# Mutating an antibody Fv against a DUF2513 domain-containing protein

Target, a DUF2513 domain-containing protein from Pseudomonadota: MRRDMDLLRLLLLKLEALHDEAHSIYVYEYEELLIDGYTQDQVAYHLDLAVEAGLIDTGGSGVMNGFMFRRLTWEGHDFVDAVRDDDIWKKTRQGANAAGGFSLELLKDLAKGFIRKKISEHTGVEI

Starting Fv, numbered sequentially along each chain: VH: EVQLVESGAEVKKPGSSVKVSCKASGGSLSRPKISWVRQAPGQGLEWMGRIIFKLGTTRYAQKFQGRVTITADESTSTAYMELSSLRSEDTAVYYCAREVGRNIPGAFAYWGQGTTVTVSS VL: QSALTQPASVSGSLGQSVTISCTGTSSDVEEYEFLSWYQQHPGKAPNLMIYDTNRPSGVSNRFSGSKSGNTASLTISGLQAEDEADYYCSSVTSDYIRVFGGGTKLTVL

Predicted structure:
């Protein structure tokens, strides 16, 4: 199963939107987290990768039948904030493809660069 | 304190439908899971299905699939259970139940008072 | 329901201890991460006594839950007359169906 960065982005955005209680641990049933065009196995795999990458705080050692979730980590929020805009994400993906690889650090750096460029074009202030 | 108040007792004829309401009040949870559990006279507890408020996602026991519909009205904090094509075997007390705040699946901390549904000709 | 097996009845004397078992019989429920116990008096709604191995606030410490392998146990110590009731275990299958055991009638002698 290949890592799909589009799916990872969509899952993190979905978890952010579902999270409305600070400090509560929730056990999601996988059908609550499905993304159109992806299987449950793909969703489960990418949720596990997001936890491994330090983007999700599960609040515990996990569960057998479901996905344990407390919150996005600081790093998880940082990634989501960088790639939330569809135009930024498209450019970020295109830039990563041209570089011949994908890593979380490369995607974050590219997305932040496109955000800085967009801010500069809007405000006239170089950052 | 969480409270669940169900609608009153009903007498129905075979082949008709029944819709029981469950109004939830109190508590700090933003996405309660409300289940429906029935108990025929002298019998055990039987889970029928559940709905998750806000998300609207439902899950039904296979036995009731196609006959049960669970809905929610978030503006009134009320869940509904509708059972169609009623038979005498559907005579039971129908409970709504709410899962507790740590969101441990299937931990029903709060129960309605029960709604007696009698199916007779 | 054959997925969770409970004895039909158990009995104990006032002041003694009793244990009620709940055993999973299928692969869908043999892993009991989310098993709970309910007490039901005649004509009343069930009351949550144990969830997993924890006791809800307001439930007497005479009630305790444990598990070993595919069997969970509810133990009631210092039996009192009001403990006479029906007791149900409940769990969740891998496809998120909630399941109740058949129930155990506790008689206090």
């Amino acid at each position: 199963m290949r890592r799909d960065m589009d799916l990872l982005r969509l899952l993190l955005l979905k978890l952010e939107a579902l999270h409305d209680e600070a400090h509560s641990i929730y056990v999601y049933e996988y059908e609550e987290l499905l993304i159109d065009g992806y299987t449950q196995d793909q969703v489960a795999y990418h949720l596990d990768l997001a936890v491994e990458a330090g983007l999700i705080d599960t609040g515990g050692s996990g569960v057998m039948n479901g996905f344990m979730f407390r919150r996005l980590t600081w790093e998880g929020h940082d990634f989501v904030d960088a790639v939330r805009d569809d135009d930024i994400w498209k450019k970020t993906r295109q830039g990563a493809n041209a570089a011949g690889g994908f890593s979380l650090e490369l995607l974050k750096d590219l997305a932040k660069g496109f955000i800085r460029k967009k801010i500069s074009e809007h405000t006239g202030v170089e950052i | 304190e969480v409270q669940l108040v169900e609608s009153g007792a009903e007498v129905k004829k075979p082949g008709s439908s029944v819709k029981v309401s469950c109004k939830a009040s109190g508590g700090s949870l933003s996405r309660p899971k409300i289940s429906w559990v029935r108990q025929a006279p002298g019998q055990g507890l039987e889970w029928m299905g559940r709905i998750i408020f806000k998300l609207g996602t439902t899950r039904y026991a296979q036995k009731f699939q196609g006959r049960v519909t669970i809905t929610a009205d978030e503006s009134t904090s009320t869940a509904y259970m509708e059972l169609s094509s009623l038979r005498s075997e559907d005579t039971a007390v129908y409970y709504c139940a709410r899962e507790v705040g740590r969101n441990i699946p299937g931990a029903f901390a709060y129960w309605g008072q029960g709604t007696t549904v009698t199916v007779s000709s | 329901q054959s997925a969770l097996t409970q004895p039909a009845s158990v009995s104990g004397s006032l002041g003694q201890s009793v244990t009620i078992s709940c055993t999973g019989t299928s692969s869908d429920v043999e892993e009991y991460e989310f098993l709970s116990w309910y007490q039901q008096h005649p004509g009343k709604a069930p009351n949550l006594m144990i969830y997993d191995t924890n006791r809800p606030s307001g439930v007497s410490n005479r009630f305790s839950g444990s598990k070993s392998g595919n069997t969970a146990s509810l133990t009631i110590s210092g039996l009192q007359a009001e403990d006479e009731a029906d007791y149900y275990c409940s769990s969740v299958t891998s496809d998120y169906i909630r399941v109740f055991g058949g129930g155990t009638k506790l008689t206090v002698l």

Every structure and binding outcome described here came from computation rather than experiment.

## VH Lys33Ala and Leu55Asp

VH Lys33Ala with Leu55Asp sharply lowered predicted affinity. In the starting design, which served as the baseline, VH Lys33 lay against target Tyr26 and formed a salt bridge with Glu29, while VH Leu55 touched target Leu18 and Glu32. The variant could not be placed reliably. Removing a positive charge and adding a negative one probably suited this acidic surface poorly.

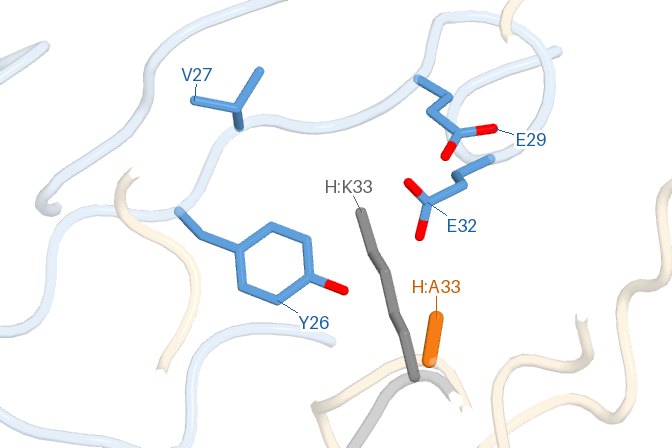
VH Lys33Ala, overlaid on the baseline pose near target Tyr26, Val27, Glu29 and Glu32, with the old side chain gray, the new orange and the target's residues blue. These views use one predicted model apiece and draw its polar contacts as dashes; the text follows the consensus of the predictions, so the two can differ.

## VH Arg31Leu and Arg50Lys, VL Glu31Leu

The predicted outcome of these mutations was a loss of affinity. VH Arg31 had hydrogen-bonded to target Tyr28 and the Leu18 backbone, VH Arg50 had paired with target Glu29, and VL Glu31 had only grazed target Met64. No dependable pose emerged, but a leucine side chain cannot make arginine's hydrogen bonds, and lysine keeps the charge with less reach.

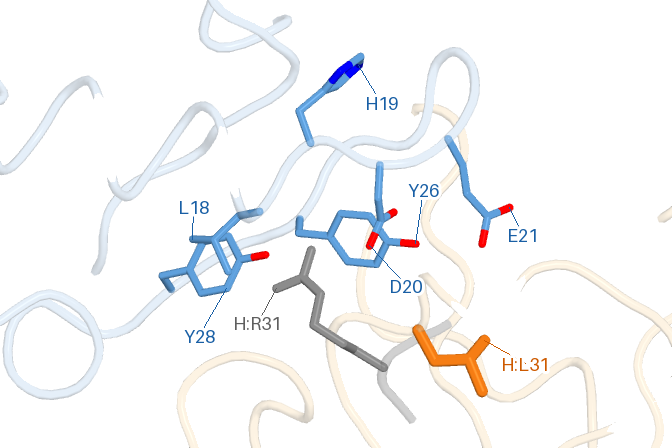
VH Arg31Leu near target Leu18, Asp20, Tyr26 and Tyr28.

## VH Ser28Asp, VL Tyr96Glu

This pair brought essentially no change in predicted binding and was not kept. VL Tyr96 had hydrogen-bonded to the backbone of target Asn65 and Gly66. Glutamate bonded to the target's Tyr30 backbone instead, close to the like charges of Glu29 and Glu31. VH Ser28Asp gave up a marginal contact with target Glu21. New hydrogen bonds elsewhere may have offset the repulsion and a lost salt bridge between VH Lys54 and target Asp20.

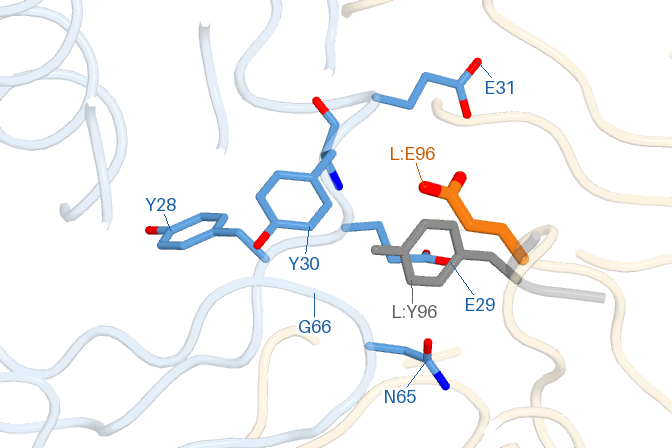
VL Tyr96Glu near target Glu29, Tyr30, Glu31 and Asn65.

## VL Glu33Asn, Val92Leu and Tyr96Phe

When these mutations were introduced, the modelled complex was about as tight, so the baseline stood. VL Asn33 lost glutamate's contacts with target Val63 and Met64, and VL position 92 made no lasting contact either way. VL Phe96, lacking a hydroxyl, lost tyrosine's hydrogen bonds but rested against target Val27, Glu29, Asn65 and Gly66 in a shifted pose, which perhaps compensated.

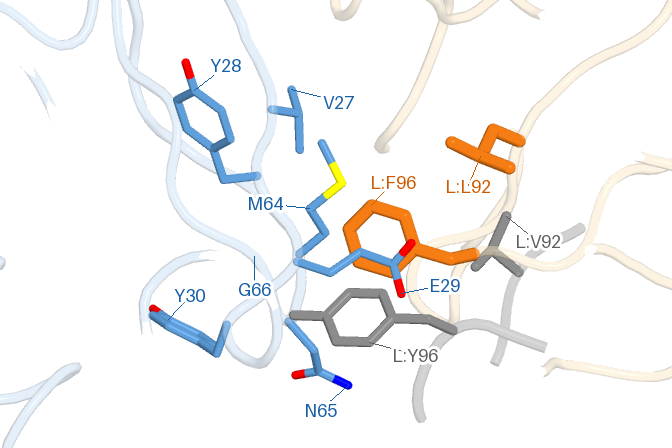
VL Tyr96Phe and Val92Leu, with target Val27, Glu29, Asn65 and Gly66.

## VH Leu29Ser, Lys33Ile and Pro105Ser

Following these mutations, the complex was predicted to be much less stable, and its geometry was uncertain. VH Leu29 had merely brushed target Glu21, whereas VH Pro105 had sat against target Val27. Losing that nonpolar contact, or the salt bridge from VH Lys33 to target Glu29, could explain the drop.

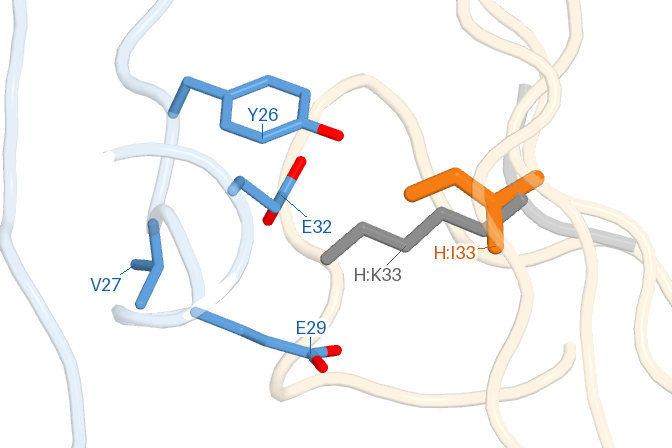
VH Lys33Ile, overlaid on the baseline pose near target Tyr26, Val27, Glu29 and Glu32.

## VH Thr58Tyr, VL Arg98His

Together, these mutations lowered predicted affinity and left no trustworthy pose. VH Thr58 had scarcely reached target Glu31, but VL Arg98 had formed a salt bridge with target Glu29. Histidine, shorter and mostly neutral, was probably a poor substitute, although the bulky tyrosine may also have contributed.

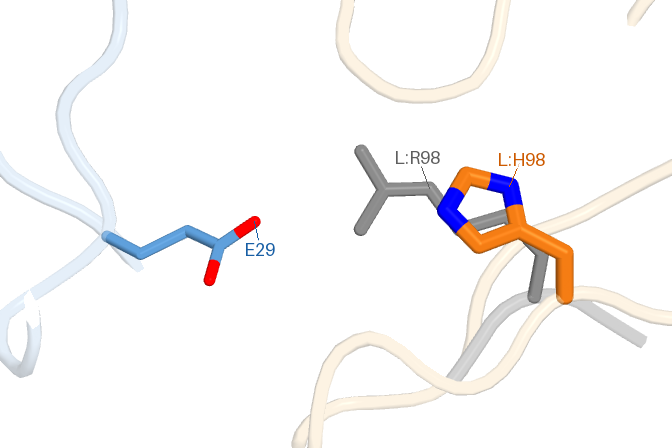
VL Arg98His beside target Glu29.

## VH Arg31Val, Arg50Tyr and Arg59Tyr

For this variant, the prediction was a large loss of affinity. VH Arg31 had hydrogen-bonded to target Leu18 and Tyr28, while VH Arg50 and Arg59 had paired with target Glu29 and Glu31, respectively. The new contacts could not be established, but neither valine nor tyrosine supplies the positive charge that salt bridges to glutamate require.

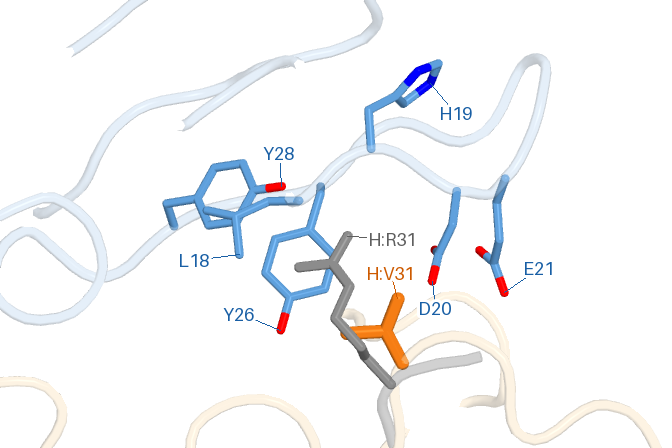
VH Arg31Val, overlaid on the baseline pose near target Leu18, Asp20, Tyr26 and Tyr28.

## VH Ser30Asp and Leu55Val, VL Phe34Leu

These mutations made a worse predicted binder, with no settled pose. VH Ser30 had hydrogen-bonded to target Asp20 and touched Glu21, so aspartate there risked repulsion. The other two mutations shrank side chains, possibly loosening the fit of VH position 55 against target Leu18 and Glu32, and of VL position 34 against target Val63.

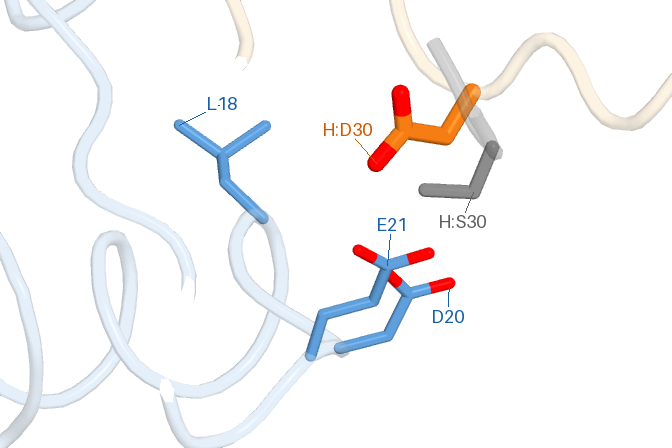
VH Ser30Asp near target Leu18, Asp20 and Glu21.

## VH Ser30Thr, VL Thr93Asn and Ser94Arg

With these mutations in place, computed binding was hardly different, and none was carried forward. VH Thr30 retained a hydroxyl and the hydrogen bond to target Asp20, but lost serine's contacts with target Glu21. VL Asn93 now grazed target Asn65, and VL Arg94 leaned on that residue more than serine had, apparently to little net effect.

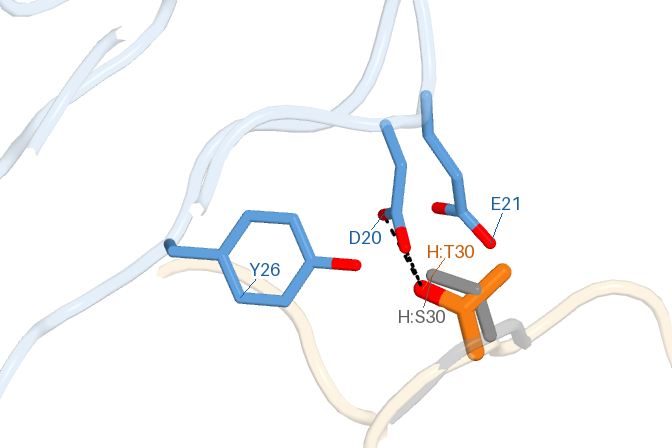
VH Ser30Thr near target Asp20, Glu21 and Tyr26.

## VH Leu29Arg and Lys33Tyr, VL Glu33Val

After these substitutions, the modelled complex was less stable and its arrangement unclear. VH Leu29 had been peripheral, so the likelier costs were removing the VH Lys33 charge beside target Glu29 and the VL Glu33 side chain, which had engaged target Val63 and Met64.

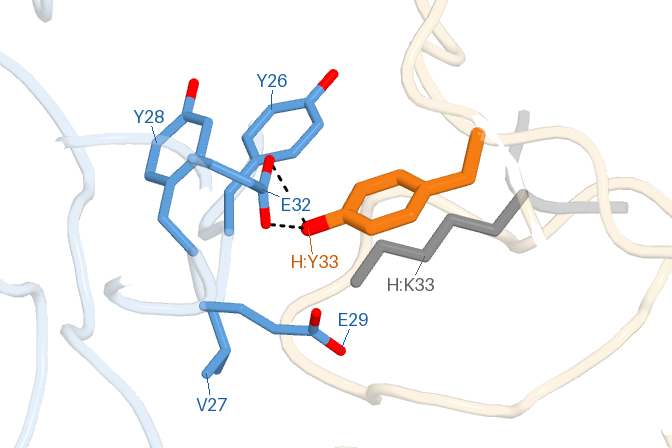
VH Lys33Tyr near target Tyr26, Glu29 and Glu32.

## VH Gly101Thr, Arg102Thr and Ile104Pro

These CDR-H3 mutations raised predicted affinity, and the variant became the baseline. VH Gly101 had made no lasting contact, whereas threonine there formed a backbone-to-backbone hydrogen bond with target Val27. The unchanged VH Asn103 gained a similar bond with target Ile25. VH Thr102 only skimmed the target, as arginine had, and VH position 104 remained unengaged. Threonine favors extended backbones and proline restricts motion, so the mutations may jointly have shaped the loop to pair with the target's strand.

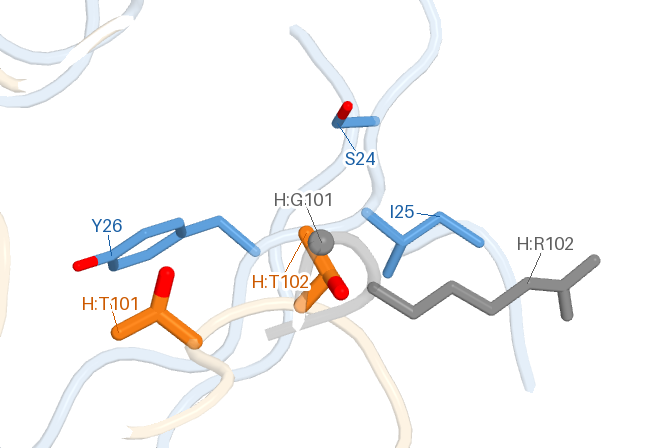
VH Arg102Thr and Gly101Thr near target Ser24, Ile25 and Tyr26.

## VH Lys33Ile, Thr57Ser and Gly106Arg

The predicted outcome against the new baseline was a loss of affinity. VH Ser57 hydrogen-bonded to target Glu31, which threonine had simply touched, and VH Arg106 reached target Val27 and the Asn65 backbone, which glycine had not. However, VH Ile33 lost the salt bridge to target Glu29, the pose moved, and the recently gained CDR-H3 backbone bonds disappeared. Those losses seemingly outweighed the additions.

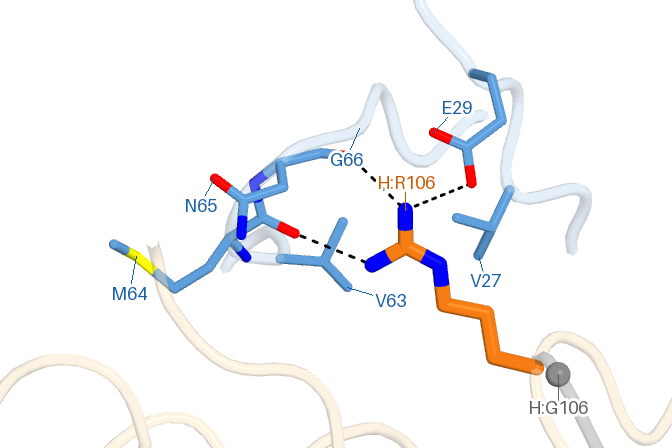
VH Gly106Arg near target Val27, Glu29 and Asn65.

## VH Arg50His and Thr101Ile, VL Tyr96Lys

This combination gave a far worse predicted binder that could not be positioned reliably. VH Arg50 had paired with target Glu29, VH Thr101 had bonded to target Val27, and VL Tyr96 had covered target Glu29 and Asn65. Losing the arginine's salt bridge was a plausible cause, and adding a lysine nearby did not rescue the variant.

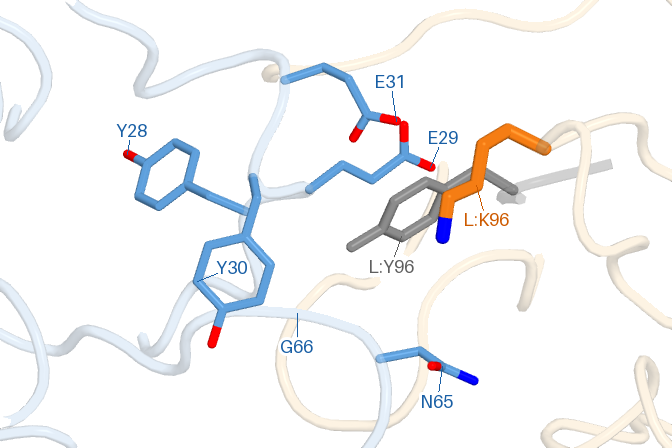
VL Tyr96Lys near target Glu29, Tyr30, Glu31 and Asn65.

## VH Ser30Lys, Leu55Ile and Thr57Ser

When these mutations were introduced, the predicted complex was far tighter, and all three joined the baseline. VH Lys30 traded serine's hydrogen bond with target Asp20 for one with the Ala17 backbone, while lying against Asp20, where its charge probably helped. VH Ile55 touched target Glu31 as well as leucine's partner, Glu32. VH Ser57 again replaced simple contact with a hydrogen bond to target Glu31. That bond had also appeared in a weaker predicted binder, so it did not guarantee a gain.

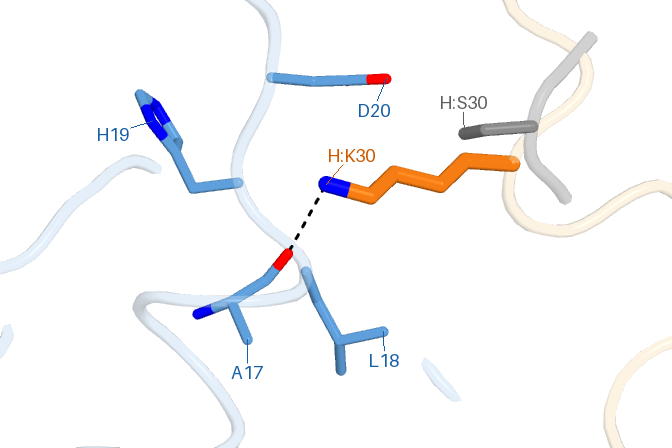
VH Ser30Lys near target Ala17, Leu18, His19 and Asp20.

## VH Leu29Ser and Pro32Ile

Following these mutations, the complex was predicted to be more stable, and both were kept. Neither position held the target steadily before or after, so their own contacts did not explain the gain. Between them, however, VH Lys30 and Arg31 both formed salt bridges with target Asp20. VH Arg31 also left target Glu32 and regained its bond to the Leu18 backbone. The mutations may have let CDR-H1 aim these charges better.

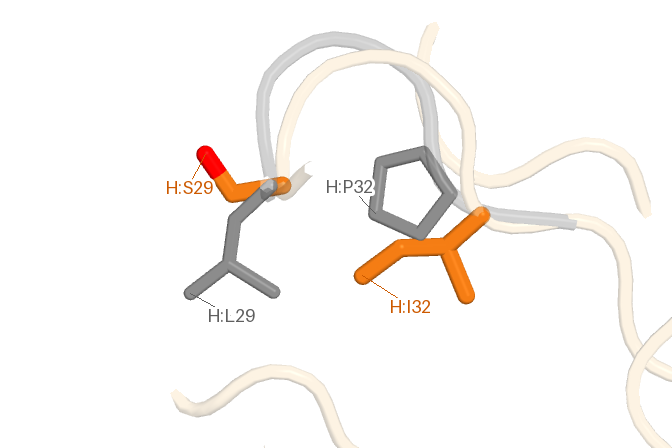
VH Leu29Ser and Pro32Ile, with no target residue close enough to be drawn.

## The resulting design

The best design carried VH Leu29Ser, Ser30Lys, Pro32Ile, Leu55Ile, Thr57Ser, Gly101Thr, Arg102Thr and Ile104Pro, with VL unchanged. Its interface was modelled with confidence, and its predicted binding far exceeded that of the starting Fv.

Final sequence: VH: EVQLVESGAEVKKPGSSVKVSCKASGGSSKRIKISWVRQAPGQGLEWMGRIIFKIGSTRYAQKFQGRVTITADESTSTAYMELSSLRSEDTAVYYCAREVTTNPPGAFAYWGQGTTVTVSS VL: QSALTQPASVSGSLGQSVTISCTGTSSDVEEYEFLSWYQQHPGKAPNLMIYDTNRPSGVSNRFSGSKSGNTASLTISGLQAEDEADYYCSSVTSDYIRVFGGGTKLTVL

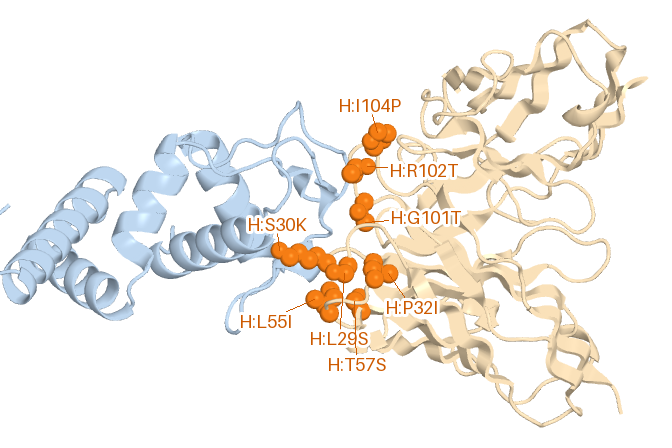
The whole final complex, with the target pale blue, the binder pale orange and the mutated side chains as orange spheres.

## What this target wanted from a binder

The predictions favored positive side chains facing the target's acidic residues: VH Lys30 and Arg31 at target Asp20, VH Arg59 at target Glu31, and VH Lys33, VH Arg50 and VL Arg98 around target Glu29. They also favored a CDR-H3 whose backbone, at VH Thr101 and Asn103, paired with target Val27 and Ile25.

Around these anchors, the preferred model placed aliphatic VH Ile52 and Ile55 against target Glu32, the small hydroxyl-bearing VH Ser57 at target Glu31, and VH Pro105 on target Val27. VL Glu33 and the aromatic VL Phe34 and Tyr96 held the target's Val63 to Asn65 loop, although VL positions 33 and 96 tolerated some substitutions.

The predictions argued against replacing VH Arg31 or any basic partner of target Glu29, even with lysine for VH Arg50, and against aspartate at VH positions 30 and 55. Because every variant combined mutations, these preferences for individual positions remain inferences.